Designing a minibinder against a nucleotidyl transferase domain

The target is a polymerase nucleotidyl transferase domain-containing protein.

Target sequence: MLTHDLIQAAVQKLVALAHPTRVILFGSYARGEAGEDSDIDLLVVEPRVENRGAEMVRLRRAIGRVGTGVDVLVYSEEEVARRGQVPGTVIYWALREGKTLYDARA

Starting binder sequence: PPPPYYLDHFYDLVDFAGDKELALEVIDAYKSMDPDIKKQMERAFDAIGGDVDAAFDELVDLLKKGDIKKAKKILEKIEKKLLKYFRSQ

Co-folded model of the target and the binder:
């Protein structure tokens, strides 16, 4: 299926650009509920992030569109550990419903 | 049902302090969010004795003044109250 190939290509590009510890697919694609107009939602976890906004812009610009929209969120491992316990955050739900597509220690 | 994304706009607003374009995007996203999600945020904030719009506006005002330290303290206080509320559910 072309969607799987698009997701895998985006992940490989993110790994090359950011050297993340993890890339997690979340949202409708992770739940198997995506339609034709659904964005691919990726959470990129990096060892350290000095400026979250600048890194997000850098990665979003480099990825662009790949037949559908790709939404990239960036967090450090520290923010994942801290914020991932707080209900009502995207990290909390990505950790519970998401699918880890890349793990640097695997 | 899973809880809505109560704090993402608040975290983003503080995290993107100093980037006017990103901050404006967060403000726009907050104002245009799904009404059902907004009602759930309002209920959670009401339960902790707060007002979600007032809290968000206070953070915007503080960040415009460059008082990021106070904005972070307010966000930490909200985070703790909401966490306590959700644990009691």
């Amino acid at each position: 299926m072309l969607t799987h190939d698009l997701i895998q290509a985006a992940v490989q590009k993110l790994v090359a650009l950011a050297h993340p510890t993890r890339v997690i697919l979340f949202g409708s694609y992770a739940r198997g509920e995506a339609g034709e107009d659904s964005d691919i939602d990726l959470l990129v976890v990096e060892p350290r992030v000095e400026n979250r906004g600048a890194e997000m812009v850098r990665l979003r610009r480099a990825i662009g569109r790949v037949g559908t929209g790709v939404d990239v969120l960036v967090y450090s491992e520290e923010e994942v550990a801290r914020r991932g316990q707080v209900p009502g955050t995207v990290i909390y739900w990505a950790l519970r419903e998401g699918k880890t597509l890349y793990d640097a220690r695997a | 049902p899973p809880p809505p994304y109560y704090l993402d706009h608040f975290y983003d607003l503080v995290d993107f302090a100093g980037d006017k374009e990103l901050a404006l995007e967060v403000i726009d996203a907050y104002k245009s969010m799904d009404p059902d999600i907004k009602k759930q945020m309002e209920r959670a904030f009401d339960a902790i004795g707060g007002d979600v719009d007032a809290a968000f506006d206070e953070l915007v005002d503080l960040l415009k003044k460059g008082d990021i330290k106070k904005a972070k303290k307010i966000l930490e206080k909200i985070e703790k109250k909401l966490l306590k509320y959700f644990r009691s559910q």

All structures and binding outcomes here are computed predictions, not measurements.

The first step makes Y5T, L7V and Y11E in the starting binder, our initial template. Binder Tyr5 rests on target Thr89, Val90 and Trp93, Leu7 shares a backbone hydrogen bond with target Gly88, and Tyr11 lies against target Arg83 and Thr89. The result is predicted to be a far looser binder, with no reliable pose. Losing two aromatic rings probably removes important packing.

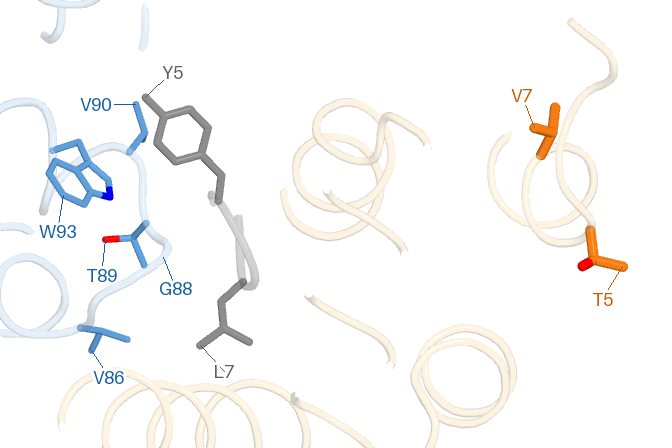
Y5T and L7V overlaid on the template's pose near target Gly88 and Trp93, with old side chains gray, new ones orange and target residues blue. These views use one predicted model apiece and draw its polar contacts as dashes; the text follows the consensus of the predictions, so the two can differ.

Next come Y5F, F16E and F86W. Binder Tyr5 meets target Trp93, Phe16 covers target Arg52, Gly53 and Met56, and Phe86 touches target Pro87. This binder is a far weaker predicted hit and cannot be placed confidently. Glutamate may be costly to bury where phenylalanine lay against the target helix.

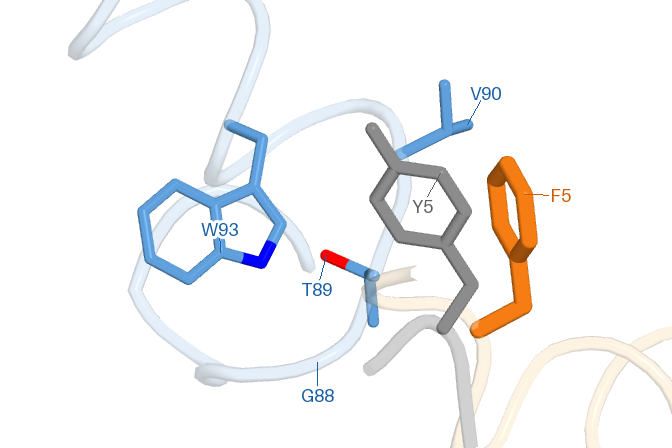
Y5F beside target Thr89, Val90 and Trp93.

P4K, A44V and V52A change binder Pro4, which grazes target Gly88, and two helical residues without steady target contacts. Together they produce tighter predicted binding and become the template. Lys4 brushes target Gly88 and Trp93, while binder Leu83 gains packing against target Gln85 and Val86. The binder may settle differently, though no single substitution can be credited.

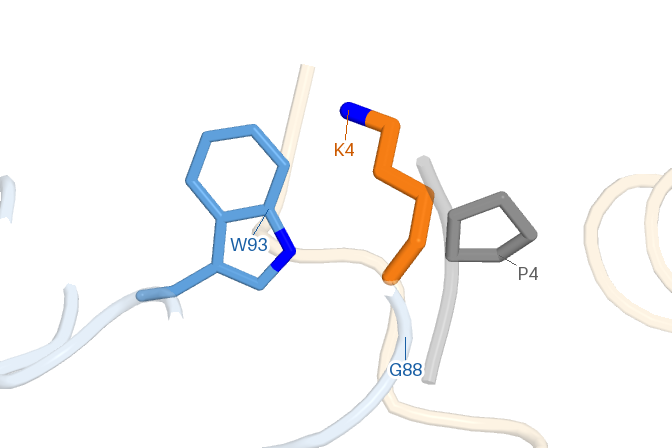
P4K beside target Gly88 and Trp93.

L7M, D15E and R87I follow. Binder Leu7 holds target Gly88, Asp15 forms salt bridges with target Arg52 and Arg83 near target Glu79, and Arg87 skims target Gln85. Predicted affinity declines sharply. Met7 and Glu15 keep their partners and the binder's opening loop gains contacts, but Ile87 loses touch, Tyr5 leaves target Val90 and Leu22 leaves target Gly53. These mixed changes do not explain so large a drop.

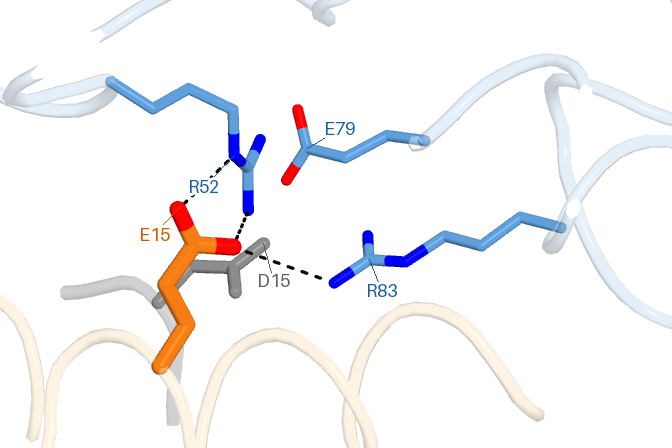
D15E among target Arg52, Glu79 and Arg83.

K4Y, Y11V and E79Q alter binder Lys4, near target Trp93; Tyr11, on target Arg83 and Thr89; and Glu79, which pairs with target Arg82 and touches Val86. The binder is now expected to bind far less readily, and its pose is uncertain. Valine probably cannot match tyrosine's reach, and neutral glutamine cannot form a salt bridge.

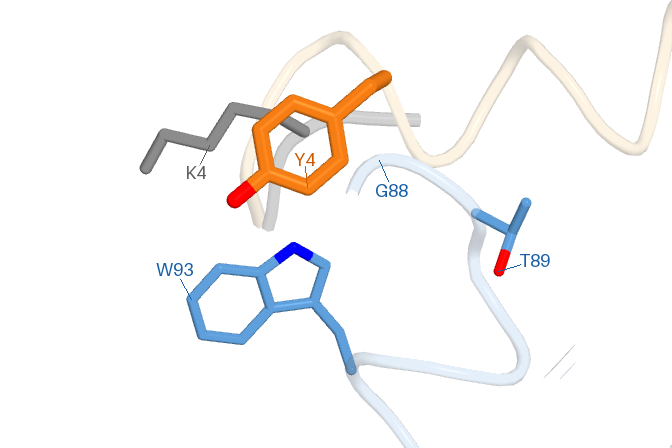
K4Y beside target Gly88, Thr89 and Trp93.

Y5Q, D15G and L83I replace the binder's ring on target Val90 and Trp93, its acid between target Arg52 and Arg83, and its leucine on target Gln85 and Val86. This variant is predicted to bind far less tightly, with no dependable pose. Glycine removes the charge and may loosen the binder's first helix, compounding the lost ring.

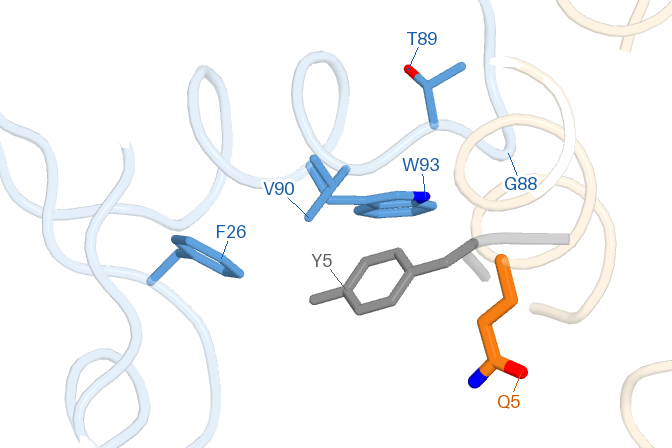
Y5Q overlaid on the template's pose near target Val90 and Trp93.

P3M, D15E and F16Q involve binder Pro3, grazing target Trp93; Asp15, bridging the target arginines; and Phe16, covering target Gly53 and Met56. The modelled result is a far looser binder of uncertain placement. Glycine leaves the target's backbone exposed, and a flat ring probably covers it better than polar glutamine.

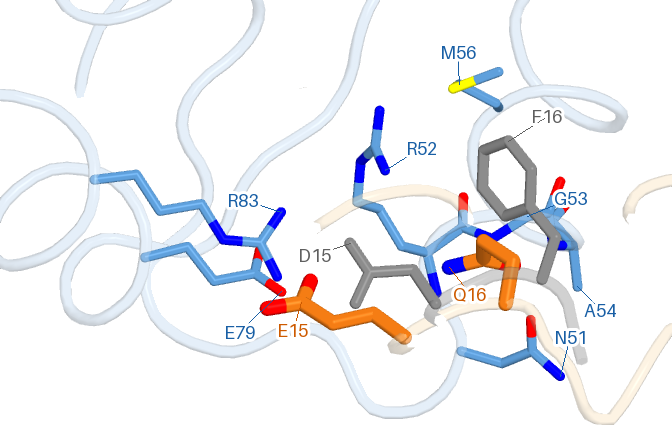
D15E and F16Q overlaid on the template's pose near target Arg52, Met56 and Arg83.

K4P, Y6F and V44A restore two starting residues and remove a hydroxyl. Binder Lys4 brushes target Gly88 and Trp93, Tyr6 packs and hydrogen-bonds with that glycine, and Val44 has no steady partner. This binder is a weaker predicted hit. Pro4 rests on target Trp93 and Phe86 gains target Gly88, but Phe6 loses the hydrogen bond and Leu83 leaves target Gln85. That bond joined backbones, so its loss suggests a shifted loop.

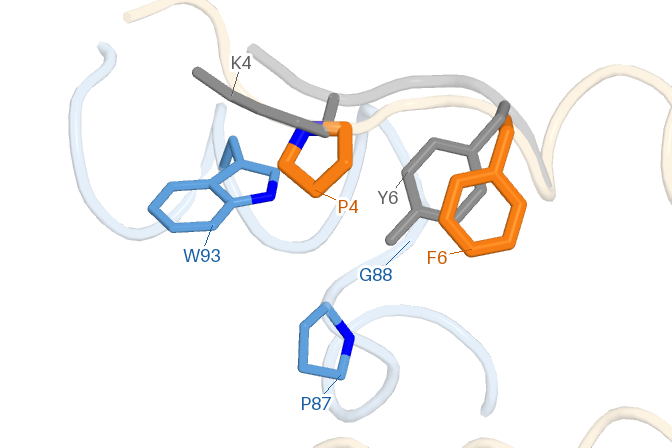
K4P and Y6F beside target Pro87, Gly88 and Trp93.

Next are D8A, F16A and E76K. Binder Asp8 sits against target Thr89 and Val90, hydrogen-bonding to the latter's backbone; Phe16 covers the target helix; Glu76 skims target Arg82. The substitutions produce far looser computed binding and no trustworthy pose. Alanine supplies neither the hydrogen bond nor the ring, and lysine may repel the arginine.

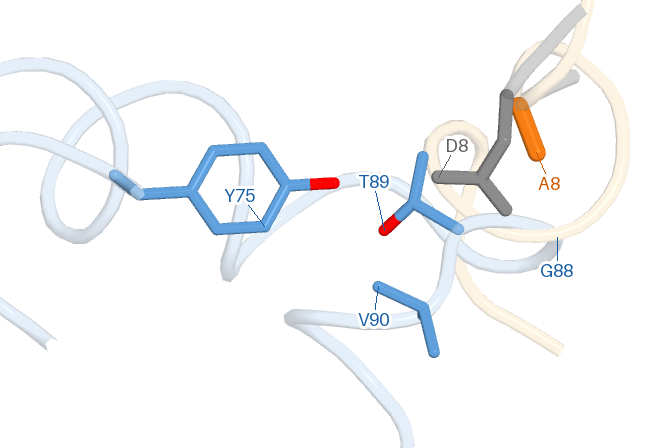
D8A overlaid on the template's pose near target Thr89 and Val90.

P3L, D15Q and F16W revisit the binder's proline near target Trp93 and its acid and ring at target Arg52. Predicted affinity falls steeply, leaving the pose unresolved. The likely costs are the lost negative charge and a ring too bulky for its site.

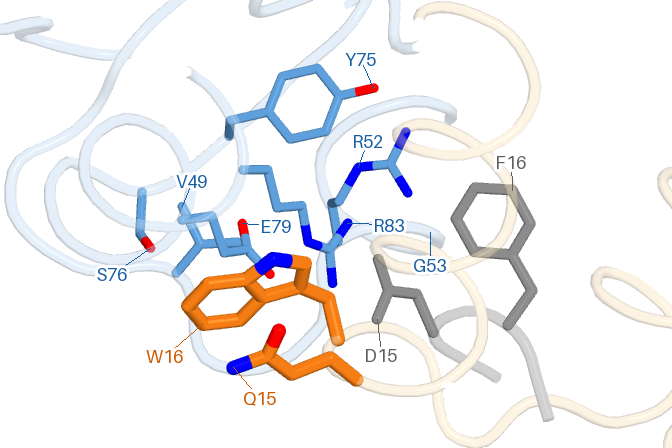
D15Q and F16W overlaid on the template's pose near target Arg52, Gly53 and Arg83.

K4F, L7N and E79W change binder Lys4 and Leu7, both beside target Gly88, and binder Glu79, paired with target Arg82. The binder is expected to engage far less readily, and no clear pose emerges. Trading a salt bridge for bulk may hurt, as may making position 7 polar.

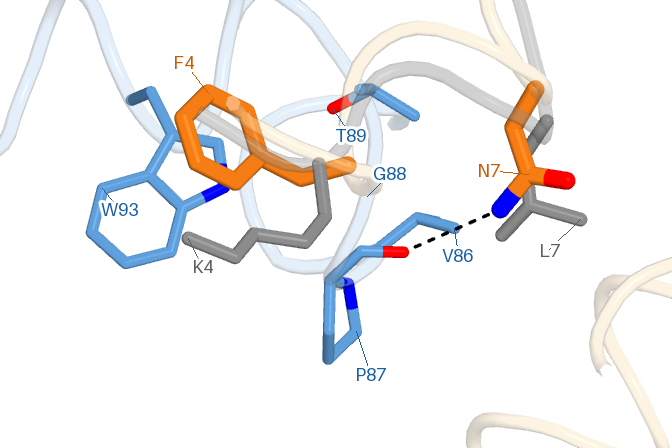
K4F and L7N beside target Gly88 and Trp93.

K73E, E79D and L83I all lie in the binder's fifth helix. Lys73 has no steady partner, Glu79 meets target Arg82 and Val86, and Leu83 meets target Gln85 and Val86. This variant is predicted to bind more tightly and becomes the template. Asp79 keeps the salt bridge and Ile83 keeps target Gln85. Both release target Val86, which binder Phe86 takes up, while Lys4 gains a backbone hydrogen bond to target Trp93. The reshaped side chains may let the binder seat better.

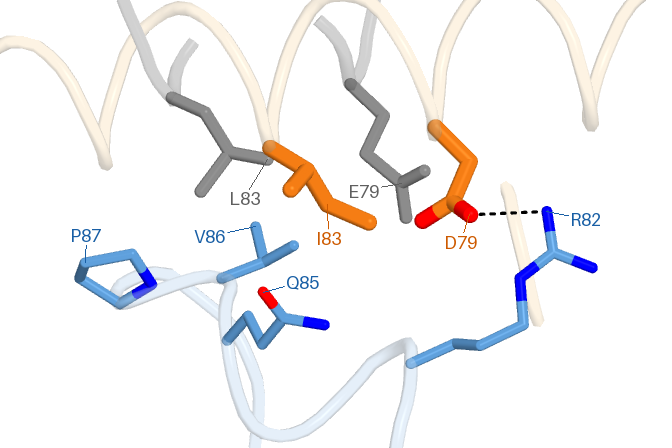
L83I and E79D beside target Arg82, Gln85 and Val86.

Y6I, M41L and K80E alter binder Tyr6, on target Gly88; Met41, without a steady partner; and Lys80, grazing target Arg82. The predicted result is a far looser binder. Ile6 keeps the backbone bond and Ile83 gains target Arg82, but binder positions 6 and 7 stop packing against Gly88, and Phe16 leaves target Gly53 and Met56. The disturbance seems to spread across the interface.

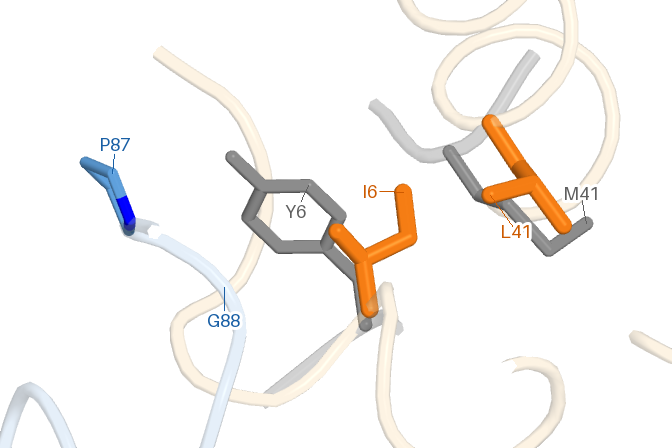
Y6I and M41L, shown with target Pro87 and Gly88.

D8A, D15T and D79E replace three binder aspartates, which hold the target's Val90 backbone, its Arg52 and Arg83, and its Arg82, respectively. This binder is a far weaker computed hit, without a reliable pose. Earlier templates carried glutamate at 79, so suspicion falls mainly on the other two substitutions.

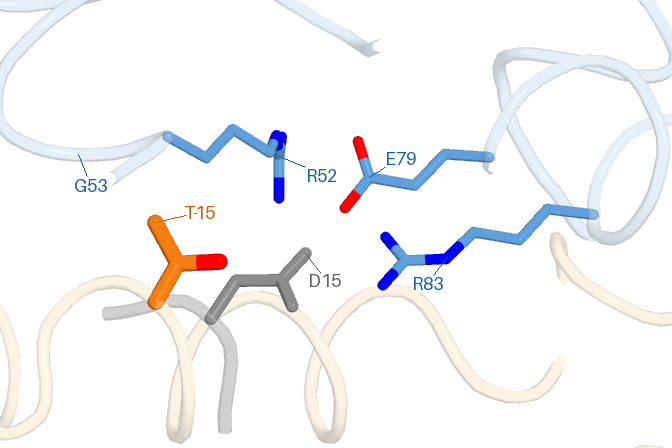
D15T overlaid on the template's pose near target Arg52 and Arg83.

Y5W, Y11D and F16W exchange the binder's rings on target Trp93, Arg83 and Met56, respectively. They produce far looser predicted binding and an uncertain pose. Tryptophans may crowd their sites, while aspartate, though attracted to arginine, lacks tyrosine's packing surface.

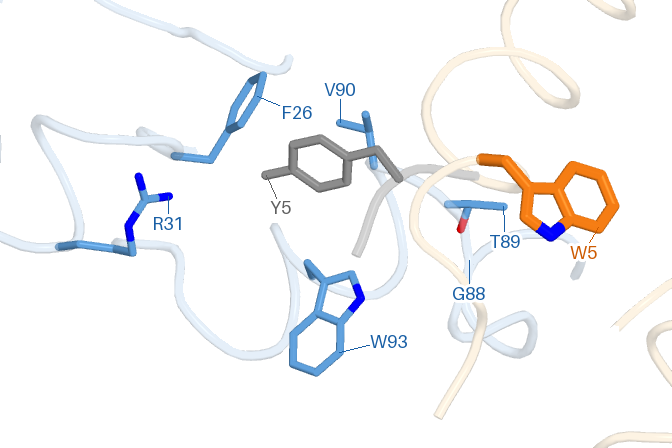
Y5W overlaid on the template's pose near target Val90 and Trp93.

L7R, D8I and Y11E change binder residues lining the target loop from Gly88 to Val90. Modelled affinity drops greatly, with no convincing placement. Isoleucine's side chain cannot hydrogen-bond, and losing the tyrosine probably weakens the grip further.

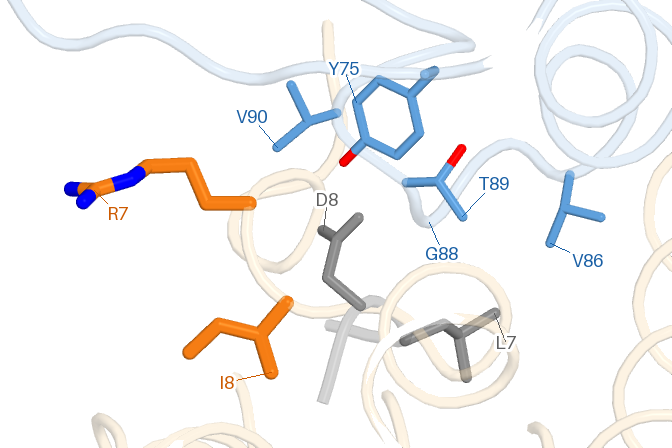
L7R and D8I overlaid on the template's pose near target Gly88, Thr89 and Val90.

Y6Q, D8T and F16Y alter the binder's contacts with target Gly88, Val90 and Met56, respectively. The binder is expected to bind far less readily, and its new contacts cannot be trusted. Threonine can hydrogen-bond but may lack the reach and charge needed, and tyrosine's hydroxyl may fit poorly at 16.

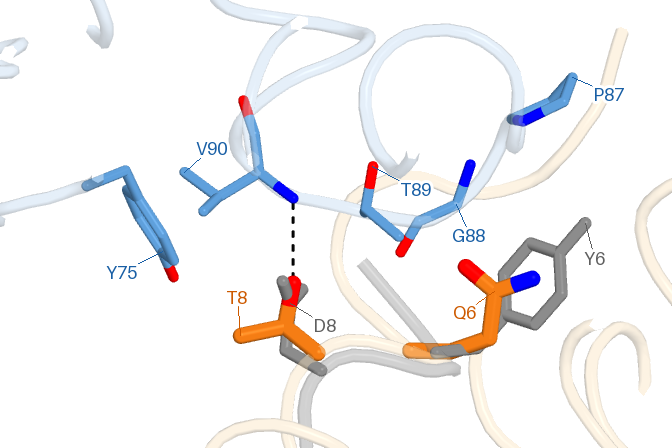
D8T and Y6Q beside target Gly88, Thr89 and Val90.

Y6T, D8T and F86W change binder Tyr6, on target Gly88; Asp8, on target Thr89 and Val90; and Phe86, on target Val86 and Pro87. This variant is predicted to bind far less tightly, with no settled pose. All three face one target loop, so their effects may add up.

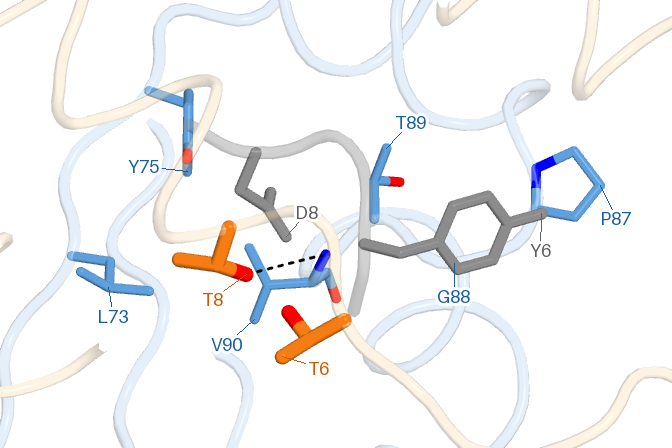
D8T and Y6T beside target Pro87, Gly88 and Val90.

The best design carries P4K, A44V, V52A, K73E, E79D and L83I. It is predicted to bind far better than the start, through a confidently modelled interface.

Final binder sequence: PPPKYYLDHFYDLVDFAGDKELALEVIDAYKSMDPDIKKQMERVFDAIGGDADAAFDELVDLLKKGDIKKAKEILEKIDKKLIKYFRSQ

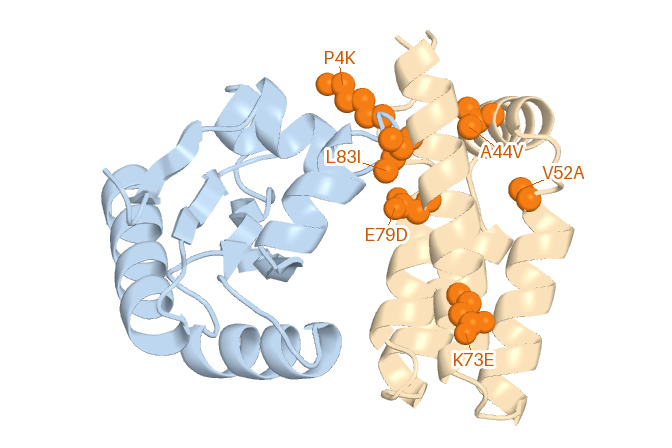
The final complex, with the target pale blue, the binder pale orange and side chains that differ from the start as orange spheres.

The predictions favor a binder that grips the target from Gln85 to Trp93. That means backbone hydrogen bonds from binder Tyr6 and Leu7 to target Gly88, aspartate at 8 for the target's Val90 backbone, and tyrosines at 5, against target Val90 and Trp93, and at 11, against target Arg83 and Thr89. They also favor acids facing the target's arginines, with binder Asp12 at Arg52, Asp15 at Arg52 and Arg83, and Asp79 at Arg82, plus phenylalanine at 16 over target Gly53 and Met56. At the edges, binder Lys4 reaches target Trp93 and Glu97, while Leu82, Ile83 and Phe86 provide nonpolar cover for target Gln85 to Pro87.

Because substitutions came in groups, each position's needs remain inferences. Still, the predictions discourage shrinking, enlarging or charging the binder's rings at 5, 11 and 16, replacing its aspartates at 8 and 15, or disturbing positions 6 and 7. They favor keeping that core and adjusting its surroundings.